# A minibinder against a Sphingomonas acyl-CoA thioesterase

The target, a *Sphingomonas* acyl-CoA thioesterase or possibly one domain of it: MTNETITGDKMASDAGLRLAHYPYHYTTALRQSDSRGNGHVANGKLAALADDAREDVHTKIMGDRMAGHALHIVESNFRFLHEVTYPGSLIIGVGIEEIGNSSLREVLGFFRDDRCYVFSRLVIVKTAGGRSAPLTSEERARAEAFLVRR

The 91-residue starting minibinder: MSRREALRELRDRLVDEFLDRMGSGNIEAYAITVSRRAFSLTVFVDASLADRAERLLYEIFGDVASSITVRKFIDADDGRPLASLTATIDV

Backbone model:
Amino acid sequence: MTNETITGDKMASDAGLRLAHYPYHYTTALRQSDSRGNGHVANGKLAALADDAREDVHTKIMGDRMAGHALHIVESNFRFLHEVTYPGSLIIGVGIEEIGNSSLREVLGFFRDDRCYVFSRLVIVKTAGGRSAPLTSEERARAEAFLVRR
Amino acid sequence: MSRREALRELRDRLVDEFLDRMGSGNIEAYAITVSRRAFSLTVFVDASLADRAERLLYEIFGDVASSITVRKFIDADDGRPLASLTATIDV
Repeated sequence: MTNETITGDKMASDAGLRLAHYPYHYTTALRQSDSRGNGHVANGKLAALADDAREDVHTKIMGDRMAGHALHIVESNFRFLHEVTYPGSLIIGVGIEEIGNSSLREVLGFFRDDRCYVFSRLVIVKTAGGRSAPLTSEERARAEAFLVRR
Repeated sequence: MSRREALRELRDRLVDEFLDRMGSGNIEAYAITVSRRAFSLTVFVDASLADRAERLLYEIFGDVASSITVRKFIDADDGRPLASLTATIDV
């Protein structure tokens, strides 16, 4: 048996489980079509909602998109802590943990009634012409507005 | 349909089957990881359920997974014995 301190591996960090951790909040109402016949919302739909929430943030960071520039997910981890059900709404918190040279480490939390149902970390890379490209000074400055709170 | 898309759909079906058969009350949490080289499911359960979870993972994922691993550990927060079990599908 291996003894490990893996609170972060099993659960999101304590800060990430609080909506106030996130500088950006995206509210969405679930539809019946989002759920399976038993009312539970599928994991793939939750991932799609994450994409919607991140789009607003990405638009603000990138500004006018230049030809050939894009932000791509190169890694994602979704932790499902409680089942999400229809009906109702969710608030998706979005933030950045780290701004790299050409990358962003993004975090999301899915909230209902002050409980975190899903926590996600993503690694995002900026590309230009199919290769990684550094964030400009302006992009970095705009991304700093989305750094997570303690 | 591309091979990557087909594997993603298969993974989603197999994850749903595992969650249904294991029962949501027996799962502390689970995670789905996607990288350029692999998909994985990690499931956290009480250590007393580790053997059951492992058998079910082999039954459901055994034909497609490149690895199934089990780690047992003590939760640093409350001292509970837990297990994490990971099934990985190479892309």

All structures and binding outcomes described here were computed rather than measured.

In the starting complex, the binder's first strand paired with a target strand, with Tyr30, Ile32 and Val34 making backbone hydrogen bonds to target Phe80, Phe78 and Ser76, respectively. Binder Tyr30 and Thr33 also hydrogen-bonded to target Asn43 and Asn77, and binder Asp16 formed a salt bridge with target Arg36. Binder residues 44, 73, 75 and 76 met the target's N-terminal segment at Thr5, Ile6, Asp9 and Lys10.

Mutations refer to the binder. Each mutant was built on and compared with the current lead, initially the starting design, and was carried forward only where stated.

## The first helix and third strand

Binding was first assessed for the mutant carrying R3Y and I74L, which was predicted to bind more strongly than the starting design and became the current lead. Position 3, in the first helix, made no lasting target contact before or after. Leu74, in the third strand, grazed target Thr2 and Glu4, where isoleucine had made no stable contact. Meanwhile, binder Phe44 and Asp75 lost target Lys10, and binder Phe73 lost target Ile6. These changes did not readily explain the gain, and neither mutation could be credited alone.

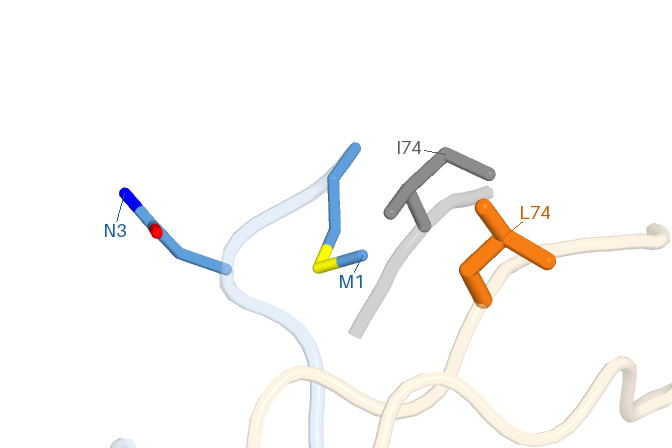
I74L beside target Met1 and Asn3, with the old side chain in gray, the new one in orange and target residues in blue. Here and below, any dashes link polar atoms that lie close in one sampled model; the discussion ignores those that don't recur across predictions.

Given R11F, the model expected improved binding, and this mutant became the current lead. Neither arginine nor phenylalanine at this first-helix position engaged the target, so any benefit was presumably indirect, perhaps through the binder's own packing.

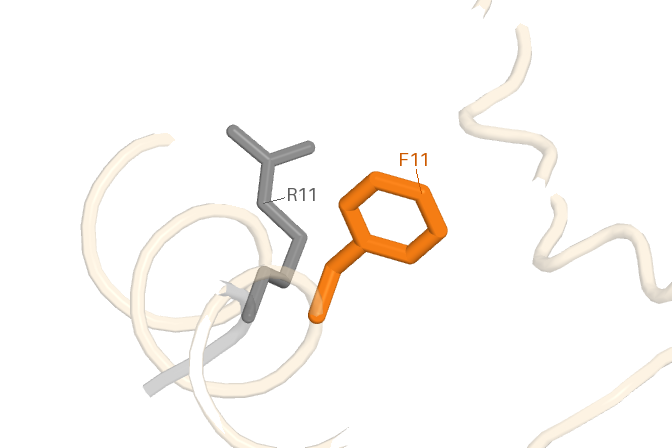
R11F, with no target residue near enough to be drawn.

## The paired strand and its surroundings

Together, Y30F and S35D pushed predicted binding downward. Binder Tyr30 had hydrogen-bonded to target Asn43 and both paired with and rested against Phe80, while binder Ser35 had lain against target Glu75. The mutant adopted a different pose in which neither position held a contact. Removing the tyrosine hydroxyl and placing a carboxylate beside a glutamate were both plausible causes.

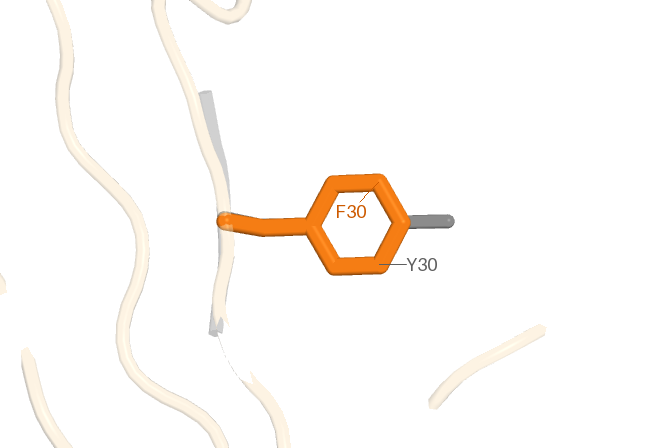
Y30F, with the earlier binder superposed on the mutant's pose and no target residue within drawing range.

With L74M, the binder ranked roughly alongside the current lead in predicted binding. In that lead, binder Leu74 made a backbone hydrogen bond with target Glu4. Methionine lost it, while binder Ser24 gained a hydrogen bond to target Glu83, so the Glu4 contact appeared dispensable or compensated.

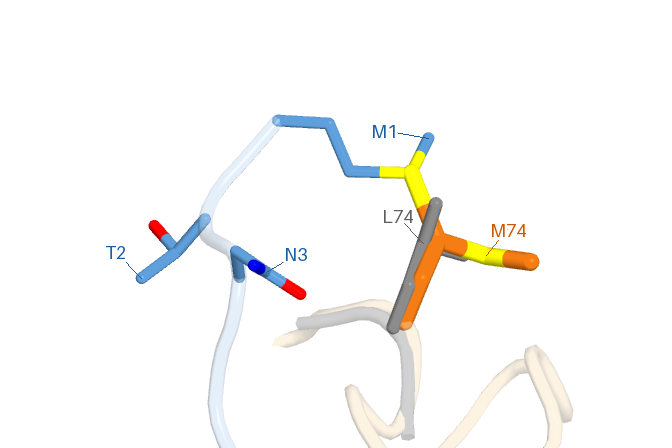
L74M near target Met1, Thr2 and Asn3.

When the binder carried A29M and S35R, its computed affinity held about steady. Met29 kept alanine's contact with target Leu81 and reached Ile6 and Arg79 as well. Arg35 lay against target Glu75 as serine had, forming no salt bridge, and binder Tyr30 gained packing against target Asn43. These first-strand positions seemed to accommodate longer side chains without net benefit.

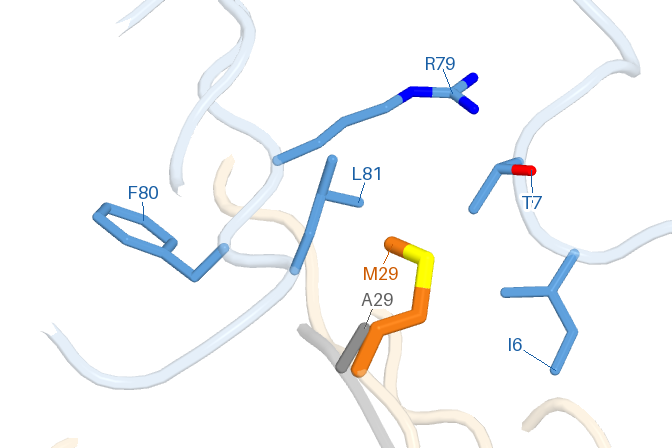
A29M among target Ile6, Thr7, Arg79, Phe80 and Leu81.

## The sheet facing the target's N-terminal segment

The combination of F11R and F44W was expected to lower affinity. Trp44, in the second strand, rested on target Ile6 as phenylalanine had, the restored Arg11 made no target contact, and binder Tyr30 again settled against target Asn43. Undoing the favorable R11F could have accounted for the loss, leaving the effect of tryptophan unresolved.

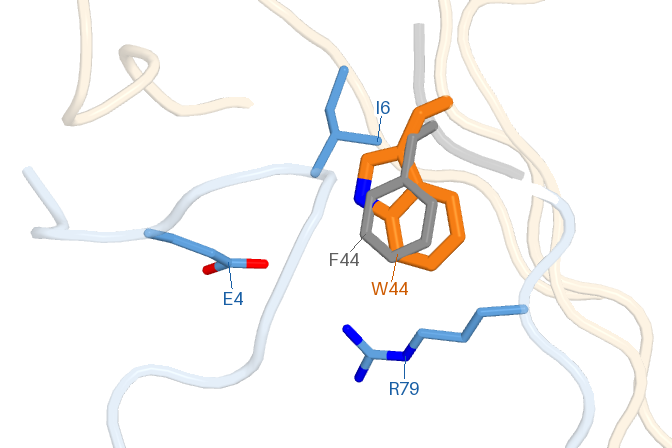
F44W beside target Glu4, Ile6 and Arg79.

The D75V mutant was predicted to bind about as strongly as the current lead. Binder Asp75, in the third strand, had only brushed target Glu4 and Thr5. Valine lay against target Asn3 and made backbone hydrogen bonds with Glu4 and Ile6, and the bond from binder Ser24 to target Glu83 reappeared. The added contacts brought no clear advantage.

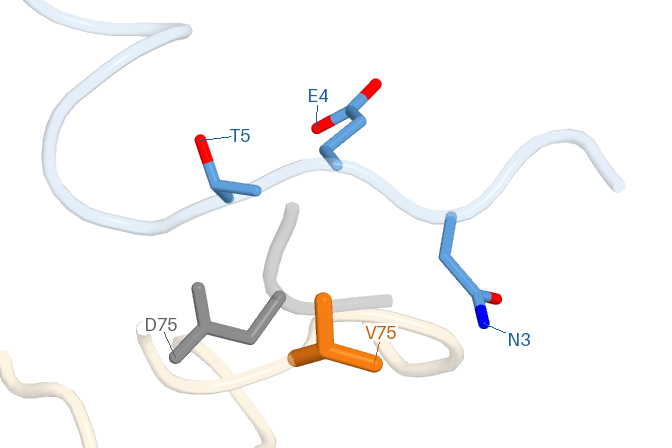
D75V alongside target Asn3, Glu4 and Thr5.

Given E28L, the model expected essentially unaltered binding. Binder Glu28, in the first strand, had skimmed target Ile6 and Leu81, and leucine skimmed only Leu81. The position was probably too peripheral for a hydrophobic replacement to matter.

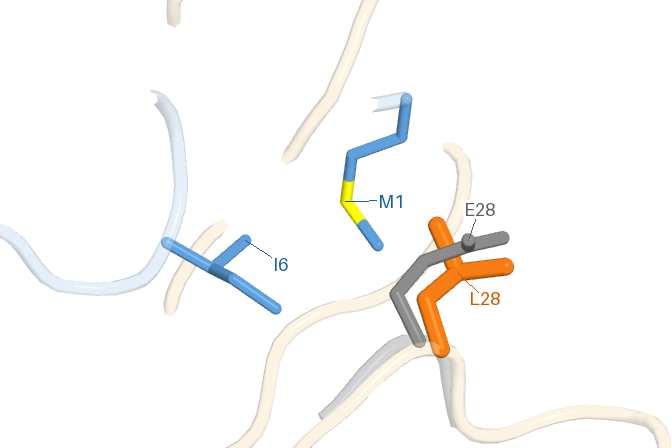
E28L with target Met1 and Ile6.

A31F combined with A76M pushed predicted binding sharply downward. Binder Ala31, in the paired strand, had sat against target Arg79. Binder Ala76, in a loop, had nestled against target Asn3, Glu4 and Thr5, with a backbone hydrogen bond to Glu4. The binder moved, and neither replacement kept a contact. Crowding at one or both small positions was a reasonable inference.

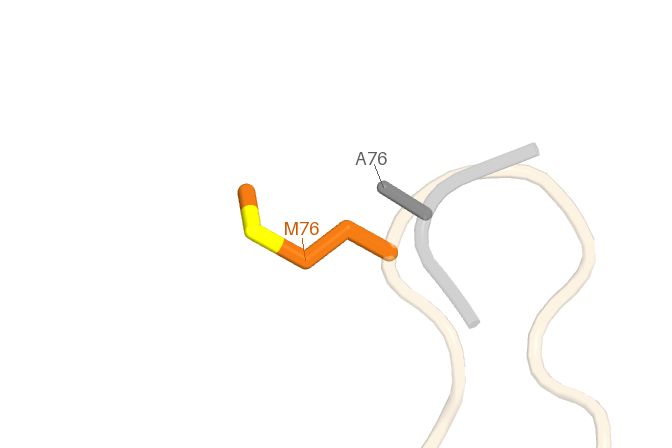
A76M, with the earlier binder overlaid on the mutant's pose and no target residue close enough to show.

With A76G, predicted binding ranked about level with the current lead. Glycine gave up alanine's packing but kept the backbone bond to target Glu4, and binder Tyr30 gained contact with target Asn43. The main chain at this position therefore seemed more useful than the methyl group.

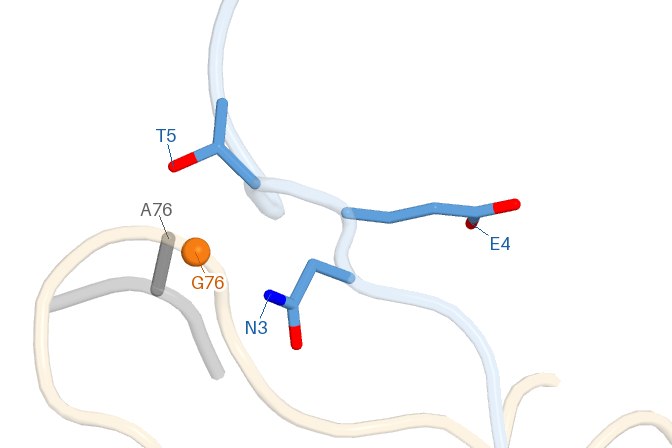
A76G next to target Asn3, Glu4 and Thr5.

When the binder carried F44T, its modelled affinity fell. Threonine lost the contact that phenylalanine had made with target Ile6, and the binder was displaced. The short side chain probably could not reach from the second strand to the N-terminal segment.

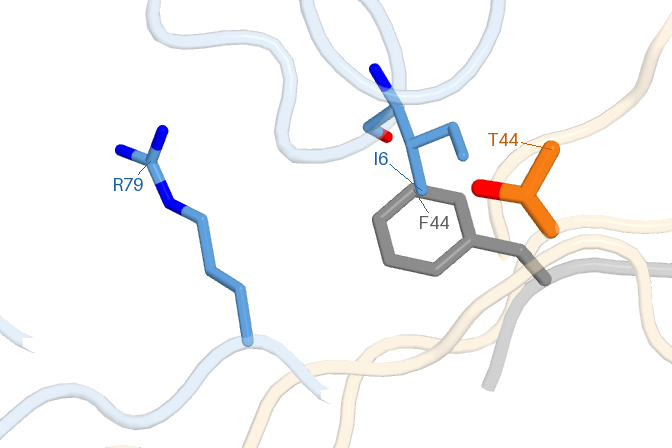
F44T with target Ile6 and Arg79.

## The center of the strand pair

I32Y with L74M was expected to lower affinity greatly. Tyr32 retained isoleucine's backbone pairing with target Phe78 and its contact with Phe80, and added packing against Phe78 and a hydrogen bond involving the backbone with Asn77. However, binder Ala29 lost target Leu81, and Met74 merely grazed target Glu4 in place of leucine's backbone bond. Since L74M alone had been about neutral, tyrosine was the likelier cause, perhaps because its bulk disturbed the fit of the paired strands.

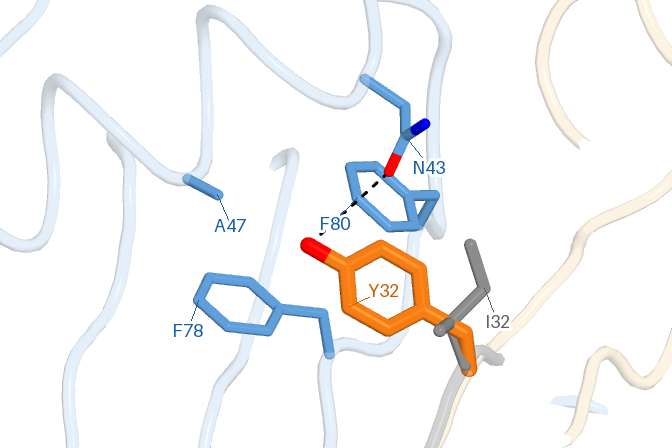
I32Y among target Asn43, Ala47, Phe78 and Phe80.

## Around target Lys10 and Arg36

The F44E mutant was predicted to bind more strongly and became the current lead. Whereas phenylalanine had rested on target Ile6, glutamate lay against Lys10 and Met11 and hydrogen-bonded to the Met11 backbone. Binder Ala31 and Thr42 also gained contact with Met11, and the salt bridge from binder Asp16 to target Arg36 returned. A carboxylate can accept a bond from a backbone amide and is favored near lysine, which may have helped hold this target loop against the binder's sheet.

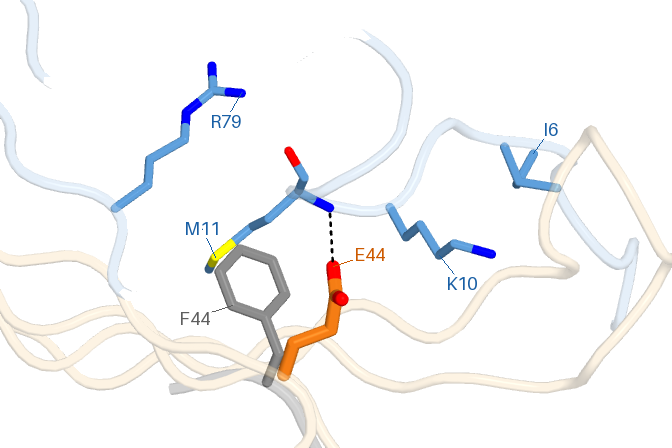
F44E with target Ile6, Lys10, Met11 and Arg79.

Given E44R, the model expected greatly diminished binding. Arginine lost glutamate's hydrogen bond and its contact with target Lys10, and only brushed Met11. Binder Ala31 and Thr42 lost Met11, and binder Phe73 lost target Gly8. A positive charge near Lys10 and Arg79 probably disfavored this arrangement of the loop.

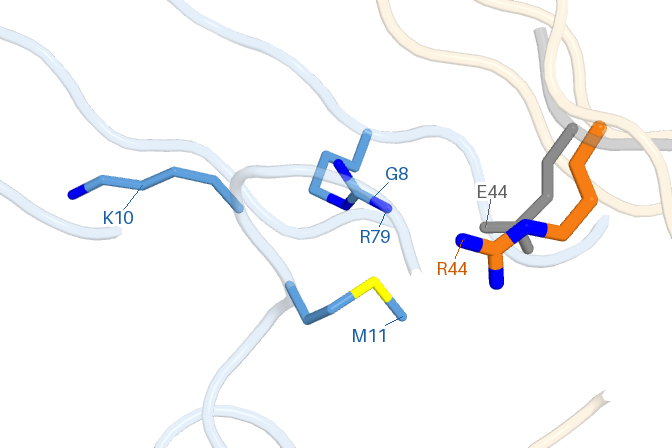
E44R near target Gly8, Lys10, Met11 and Arg79.

D16T together with F73Q drove predicted binding steeply downward. Thr16 lost the salt bridge to target Arg36, which binder Asp20 took up as the binder moved. Binder Phe73 had lain along target Gly8, Asp9 and Lys10, but glutamine only grazed Asn3. Binder Ala29, Ala31 and Thr42 all lost target Met11. Either mutation could have contributed.

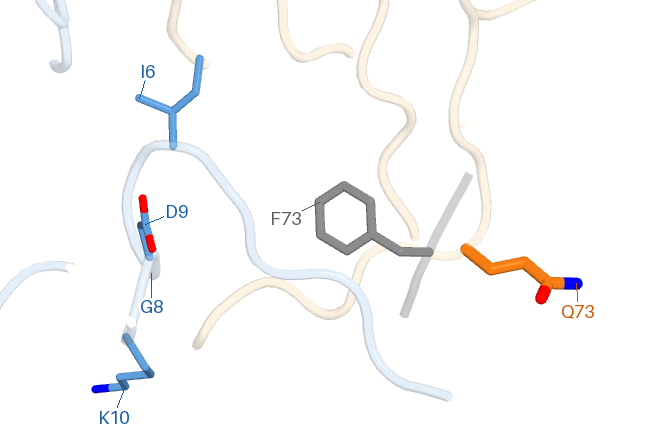
F73Q with target Ile6, Gly8, Asp9 and Lys10.

With F73R alone, the binder ranked far below the current lead in predicted binding. Arginine kept none of phenylalanine's contacts with the loop. The binder was displaced, its Ala29 and Ala31 lost target Met11, and its Asp16 lost target Arg36. The flat aromatic ring apparently gave the loop a platform that a flexible, charged side chain could not.

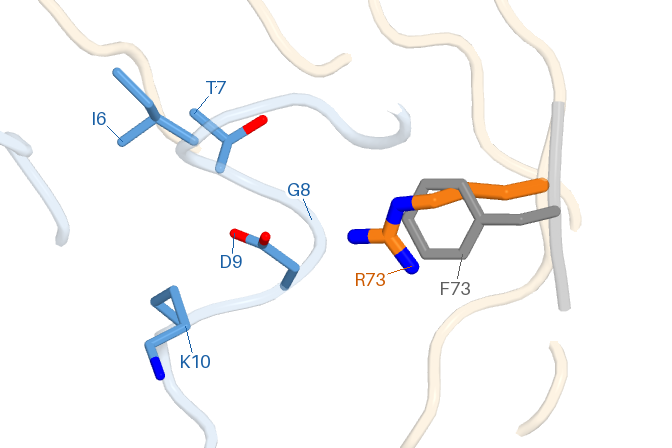
F73R beside target residues Ile6 to Lys10.

When the binder carried V15T, its computed affinity stayed much the same. Neither side chain at this first-helix position held a target contact, and threonine resembles valine in size and branching.

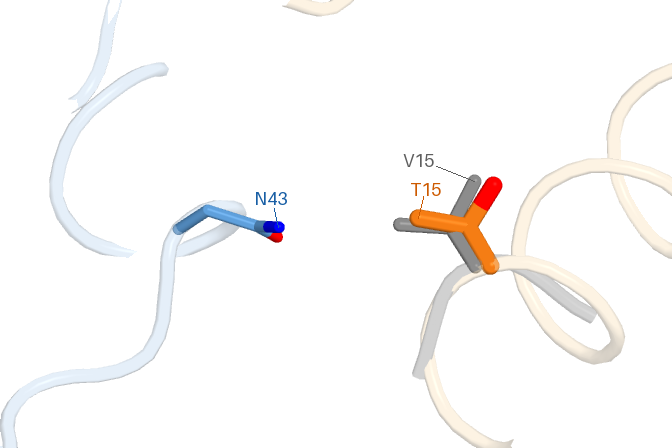
V15T with target Asn43.

E44M was expected to lower affinity. Methionine rested on target Ile6, as phenylalanine once had, in place of glutamate's contacts with Lys10 and Met11. The binder moved, its Thr42 met Ile6, its Ala29 and Ala31 lost Met11, and its Asp16 salt bridge broke. A side chain of similar length thus seemed insufficient without the carboxylate.

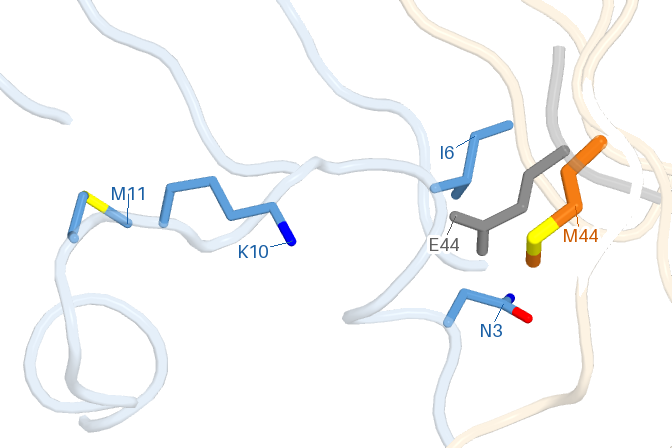
E44M with target Asn3, Ile6, Lys10 and Met11.

## The interface as a whole

The best design carried R3Y, R11F, F44E and I74L. It had a confidently modelled interface and was predicted to bind far better than the starting design.

Its sequence was: MSYREALRELFDRLVDEFLDRMGSGNIEAYAITVSRRAFSLTVEVDASLADRAERLLYEIFGDVASSITVRKFLDADDGRPLASLTATIDV

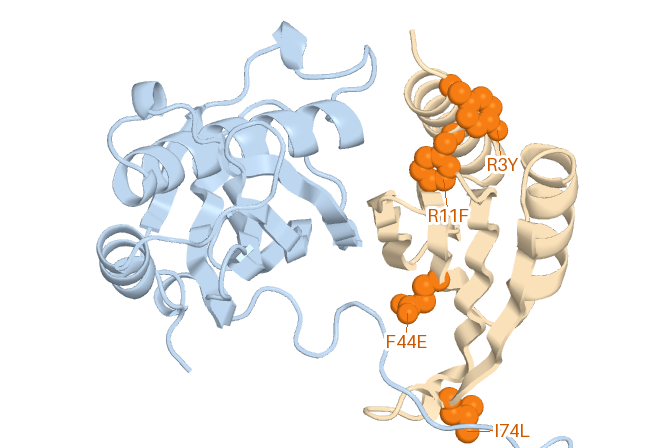
The final complex, with the target in pale blue, the binder in pale orange and side chains that differ from the start as orange spheres.

The predictions favored a binder that paired with target Ser76 to Phe80 while supporting the N-terminal loop on its sheet. The paired strand retained Tyr30 facing target Asn43 and Phe80, isoleucine at 32, and Thr33 bonded to target Asn77. Binder Ala29, Ala31 and Thr42 cradled target Met11. The clearest preferences were for glutamate at 44, bonded to the Met11 backbone, and phenylalanine at 73, against target Gly8 to Lys10. Binder residues 74 and 76 added backbone bonds to the loop, and binder Asp16 and Asp75 formed salt bridges with target Arg36 and Lys10, though neither bridge was shown to be necessary. Phenylalanine was preferred to arginine at binder position 11, outside the interface.

The predictions disfavored arginine at 44 or 73, threonine or methionine at 44, and probably tyrosine at 32. Bulk at 31 and 76, Y30F with S35D, and D16T with F73Q were disfavored as pairs, without the individual effects being separated. Additional contacts did not by themselves ensure stronger predicted binding.